# Nanobody design against the addiction module toxin RelE

The target was the addiction module toxin RelE from Sphingomonadaceae.

Target sequence: MIDIQWSAPARLDLEAIDDRFSAIDLALADRIIDRIEQAGNFLCDHPSAGPKILSGAARKWRVRGAPYLLLYRVLPDRVEILRIRHDREDWDA

Starting nanobody, numbered sequentially along the chain: QVQLVESGGGLVQAGASLRLSCAASGSFVNQLRPRMGWYRQAPGKQRELVAAIAGIRGETNYADSVKGRFTISRDRAKNMVYLQMNSLKPEDTAVYYCNFQVKIRDSTYNSWGQGTQVTVSS

All structures and effects on binding were computed from a model's assessment of the interface, and none was measured.

1. The first mutant, made from the starting design as baseline, carried Leu32Trp in CDR1. The leucine had packed against the target's Trp6, Leu14 and Glu37. Predicted affinity turned out lower, and the swap was dropped. The mutant could not be placed with confidence, perhaps because the indole was too bulky for a site that fitted leucine.

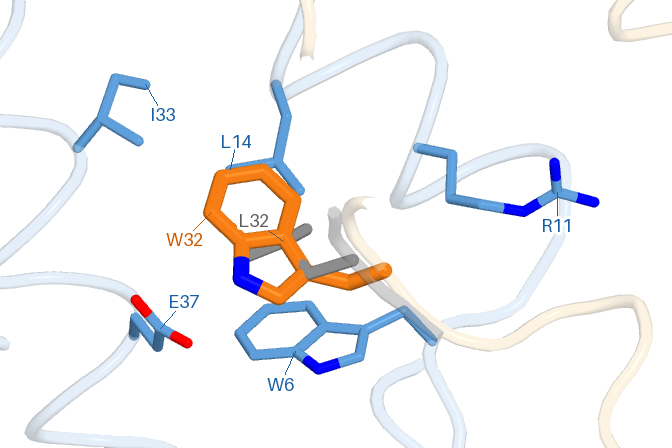
Leu32Trp beside target Trp6, Leu14 and Glu37, with the old side chain gray, the new one orange and the target's residues blue. The close-ups each come from a single predicted structure, whose polar contacts are dashed; the discussion ignores those that don't recur across predictions.

2. Phe28Tyr added a hydroxyl to a CDR1 ring that rested on Asp3 in a target strand. With this swap, affinity was expected to hold steady, so the baseline stayed. Tyrosine kept the packing and hydrogen-bonded to Asp3, but the binder's Asn30 lost its bond to target Gln5, possibly cancelling the gain.

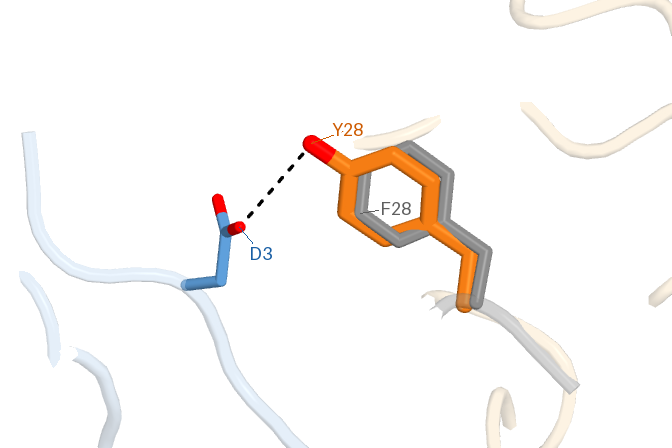
Phe28Tyr beside target Asp3.

3. Asn30Ile replaced a CDR1 residue that hydrogen-bonded to the target's Gln5 and Arg11 and paired backbone to backbone with Trp6. The mutant was predicted to bind worse and was discarded. No reliable pose emerged. Isoleucine's side chain cannot form hydrogen bonds, which probably made it a poor match for these polar neighbors.

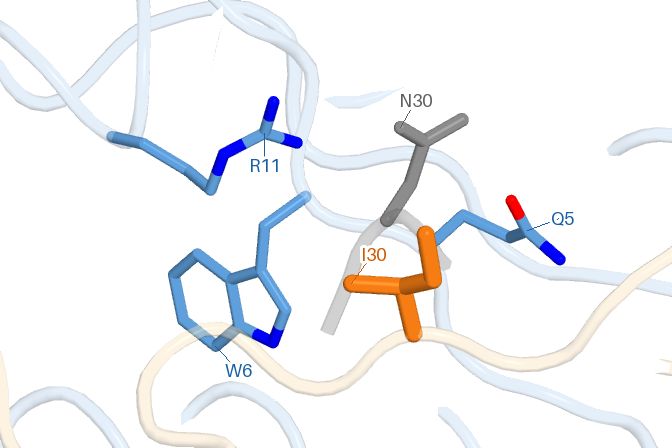
Asn30Ile laid onto the earlier design's pose, with target Gln5, Trp6 and Arg11.

4. Arg57Trp, in CDR2, exchanged an arginine that formed salt bridges with the target's helical residues Asp18 and Asp30. Computed affinity declined, and arginine stayed. The mutant's position on the target was uncertain, but a neutral ring presumably could not replace a positive charge between two carboxylates.

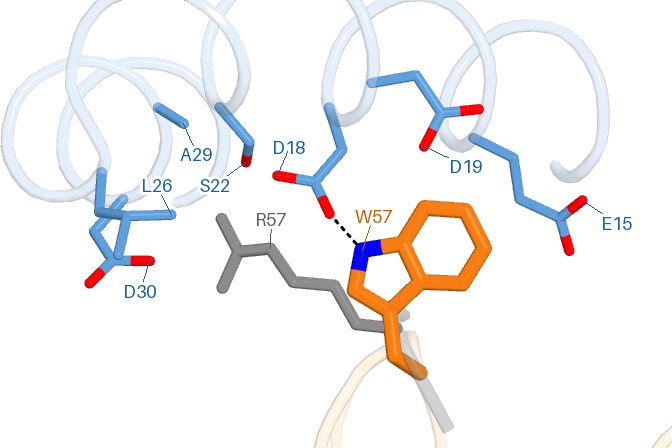
Arg57Trp near target Asp18, Leu26 and Asp30.

5. Gly58Asn altered the next CDR2 position, which had no consistent contact with the target. Predicted binding was better than the baseline's, and this mutant became the new baseline. Asparagine made no lasting contact either, and the binder's Asn30 lost its bond to target Gln5, so the contacts did not explain the gain. Replacing a flexible glycine may have steadied the loop.

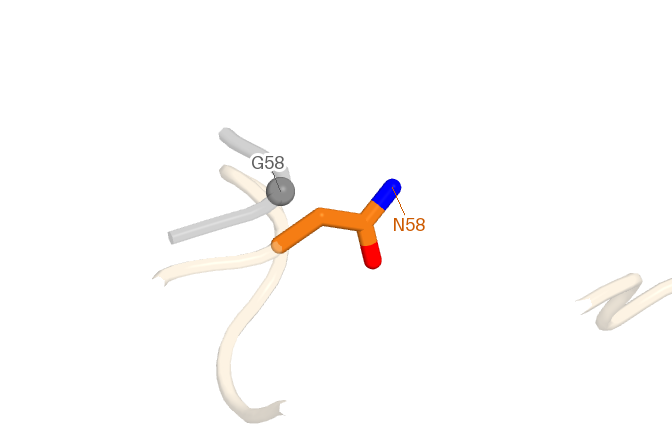
Gly58Asn, with no target residue close enough to be drawn.

6. Arg57Gly removed the binder side chain that bridged target Asp18 and Asp30. Modelled affinity turned out far lower, and the swap was rejected. Again there was no trustworthy pose. Both a large and a minimal neutral residue had now fared poorly here, suggesting that the charge mattered. Glycine may also have loosened the loop.

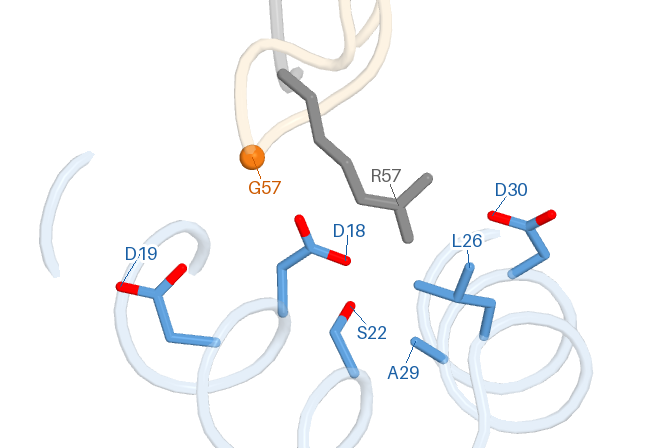
Arg57Gly near target Asp18, Leu26 and Asp30.

7. Gly26Leu added a side chain to a CDR1 residue that only grazed target Asp3. With leucine there, affinity was expected to fall sharply, so glycine was retained. The model found no convincing placement. So faint an original contact could hardly explain the loss, and the loop may have needed a backbone shape that glycine adopts more easily.

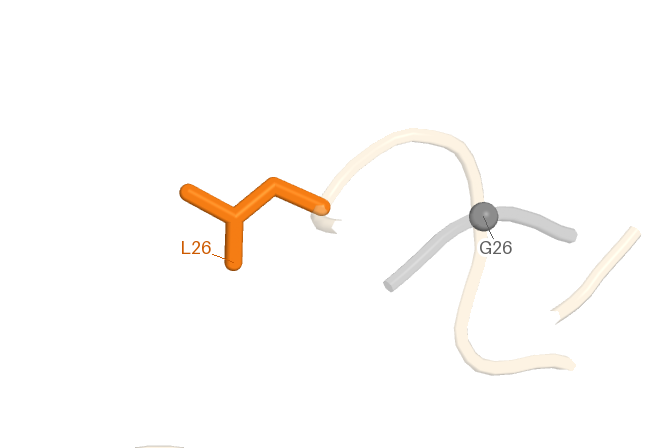
Gly26Leu laid onto the earlier design's pose, with no target residue close enough to be drawn.

8. Ser27Lys changed the neighboring CDR1 residue, which also just brushed target Asp3. The mutant was predicted to bind better and took over as the baseline. Lysine packed against Asp3. Its greater reach, and perhaps its positive charge near an acidic residue, seemed to suit this edge of the site.

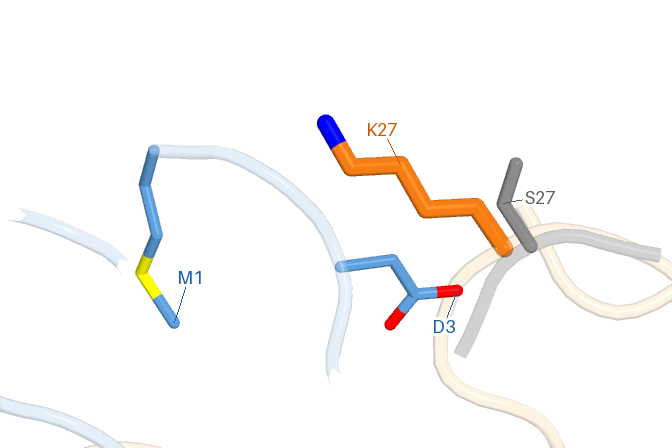
Ser27Lys beside target Met1 and Asp3.

9. Leu32Ile moved the branch point of the binder side chain lying against target Trp6, Leu14 and Glu37. Computed affinity held steady, and the baseline was unchanged. Isoleucine kept all three contacts, as might be expected of an isomer. Nearby, the binder's Asn30 gained packing and a hydrogen bond with target Arg11, while its Gln31 traded packing on target Ile4 for a bond to that residue's backbone.

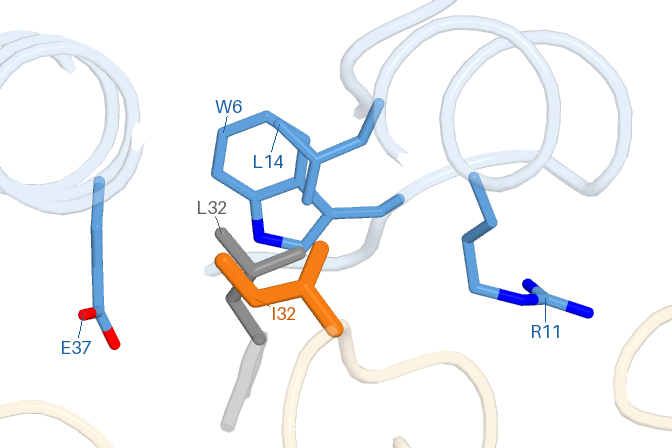
Leu32Ile among target Trp6, Arg11, Leu14 and Glu37.

10. Ala54Lys put a charge at a CDR2 position with no regular target contact. Predicted binding was on par with the baseline's, and the swap was not kept. Lysine found no stable partner either, suggesting that extra positive charge did little without an acidic group to pair with.

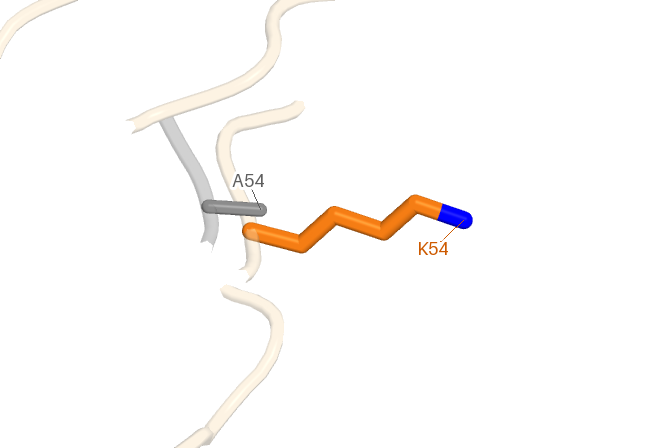
Ala54Lys, with no target residue close enough to be drawn.

11. Ile56Leu reshaped a CDR2 side chain that packed on the target's Asp18 and Ile33. Modelled affinity turned out essentially unchanged, so isoleucine stayed. Leucine kept both contacts and also reached target Leu14, but the extra contact brought no evident benefit.

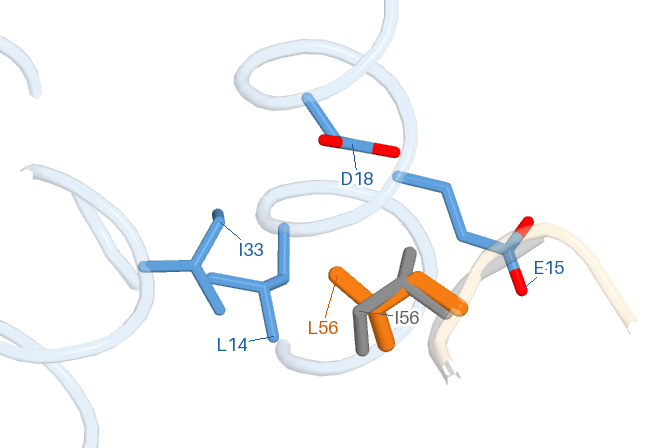
Ile56Leu beside target Leu14, Asp18 and Ile33.

12. Arg33Gln replaced a CDR1 arginine that packed on target Ile33 and formed salt bridges with Asp34 and Glu37 on the same helix. With this swap, affinity was expected to rise, and the mutant became the baseline. Glutamine hydrogen-bonded to both acidic residues and packed on Glu37. The binder's Asn30 also gained a backbone hydrogen bond to target Arg11 and stopped packing on Gln5. The shorter amide may have let the loop seat more comfortably while still satisfying both carboxylates.

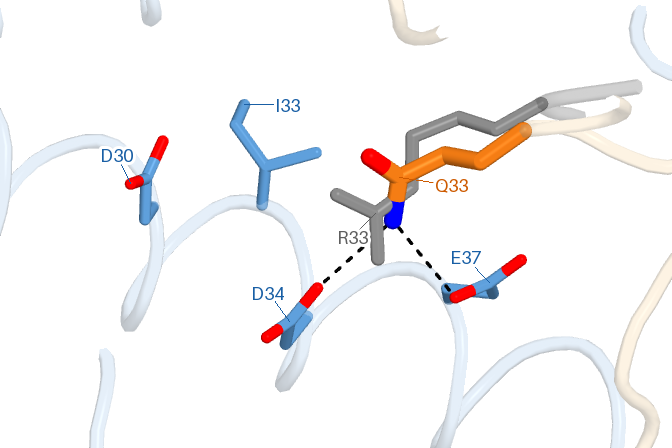
Arg33Gln beside target Ile33, Asp34 and Glu37.

13. Lys27Ser restored the binder's original serine, removing a lysine that now packed on target Asp3 and hydrogen-bonded to the backbone of Met1. The mutant was predicted to bind worse, so lysine remained. Serine lost the Met1 bond and hardly reached Asp3, supporting the inference that a long side chain helped here.

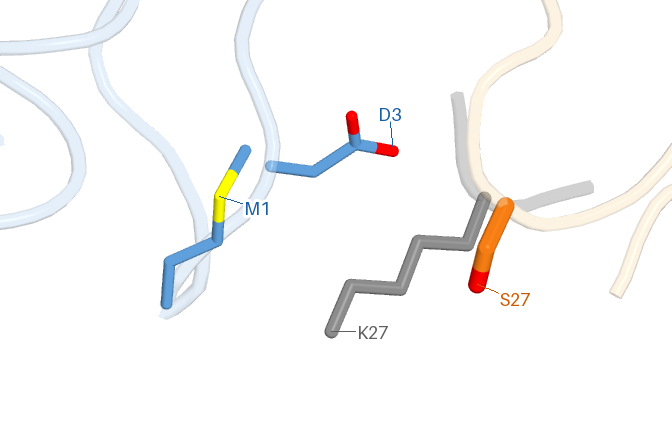
Lys27Ser beside target Met1 and Asp3.

14. Ile56Leu was tried on the newer baseline, where the binder's isoleucine touched target Leu14, Asp18 and Ile33. Computed affinity declined, and the swap was dropped. Leucine touched the same three residues, so the contacts offered no explanation. The preferred branching may have depended on how the neighboring loop sat once it carried Gln33.

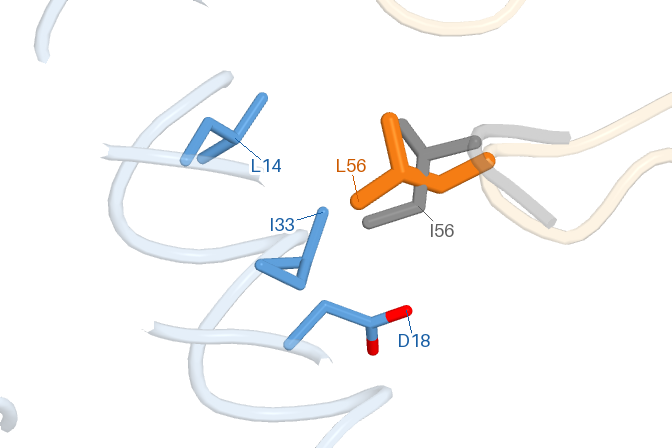
Ile56Leu beside target Leu14, Asp18 and Ile33.

15. Phe28Leu removed the aromatic ring from a CDR1 residue that now made a backbone hydrogen bond to target Asp3. Predicted binding was far worse than the baseline's, and phenylalanine stayed. Leucine made only glancing contact with Asp3, and the binder's Asn30 lost its backbone bond to target Arg11. Since tyrosine had been tolerated earlier, a ring probably helped hold the loop in position.

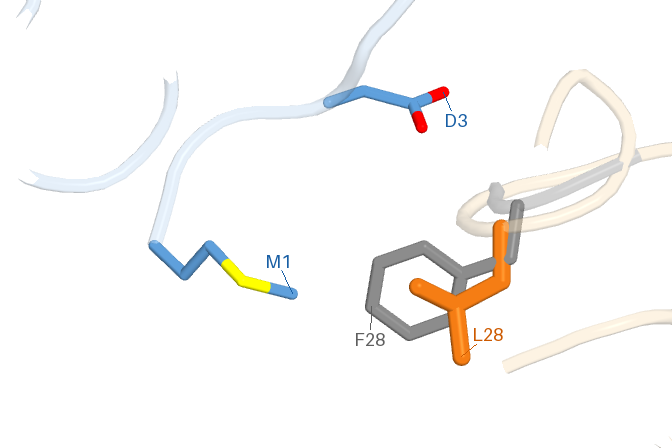
Phe28Leu beside target Met1 and Asp3.

16. Leu32Ile was also repeated, with the binder's leucine still against target Trp6, Leu14 and Glu37. This time predicted affinity turned out lower, and leucine was kept. Isoleucine preserved those contacts, and the binder's Lys27 and Gln33 gained packing on target Ile2 and Ile33, respectively. However, the binder's Ile56 lost its contact with target Ile33. A small change in shape may have disturbed the joint fit of the two loops in this newer baseline.

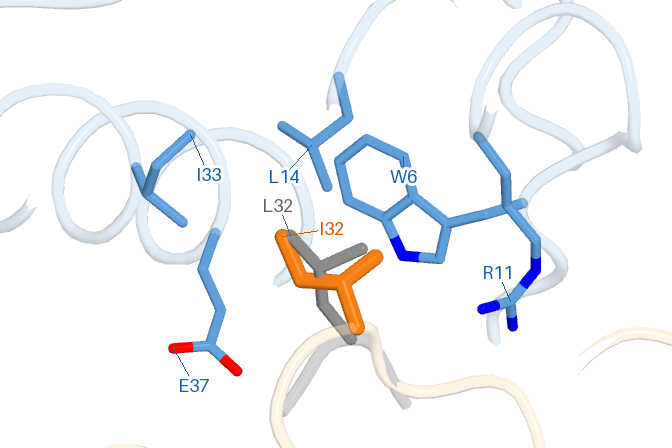
Leu32Ile among target Trp6, Leu14, Ile33 and Glu37.

The best design overall was mutant 12, which combined Ser27Lys, Arg33Gln and Gly58Asn. It was predicted to bind far better than the starting design, with moderate confidence in the modelled interface.

Final sequence: QVQLVESGGGLVQAGASLRLSCAASGKFVNQLQPRMGWYRQAPGKQRELVAAIAGIRNETNYADSVKGRFTISRDRAKNMVYLQMNSLKPEDTAVYYCNFQVKIRDSTYNSWGQGTQVTVSS

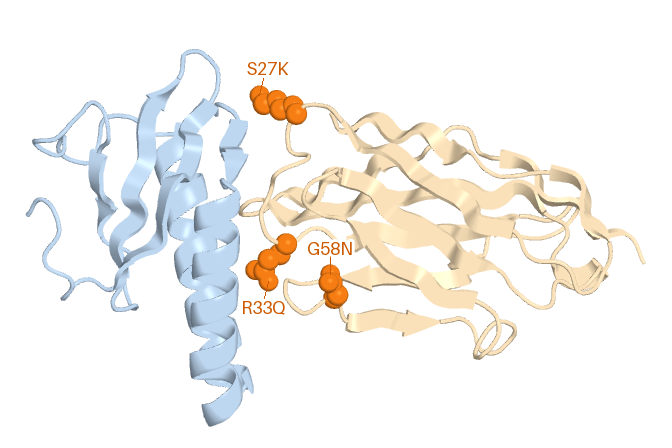
The whole final complex, with the target pale blue, the binder pale orange and the side chains that differ from the start as orange spheres.

For this target, the predictions favored an interface carried mainly by CDR1 and CDR2. In CDR1, they favored glycine at 26, a long lysine at 27 reaching target Met1 and Asp3, an aromatic ring at 28 and a polar asparagine at 30. Leucine suited position 32, against target Trp6 and Leu14, and glutamine suited 33, facing target Asp34 and Glu37. In CDR2, they favored isoleucine at 56, arginine at 57 between target Asp18 and Asp30, and asparagine over glycine at 58. The binder's Gln31 and the CDR3 residues Ile104 and Arg105 also made contacts, the last a salt bridge to target Asp45, but none was varied.

The predictions argued against tryptophan at binder position 32, aliphatic residues at 26, 28 or 30, and loss of the charge at 57. Even exchanging leucine and isoleucine at 32 or 56, harmless earlier, lowered predicted affinity once Gln33 was in place.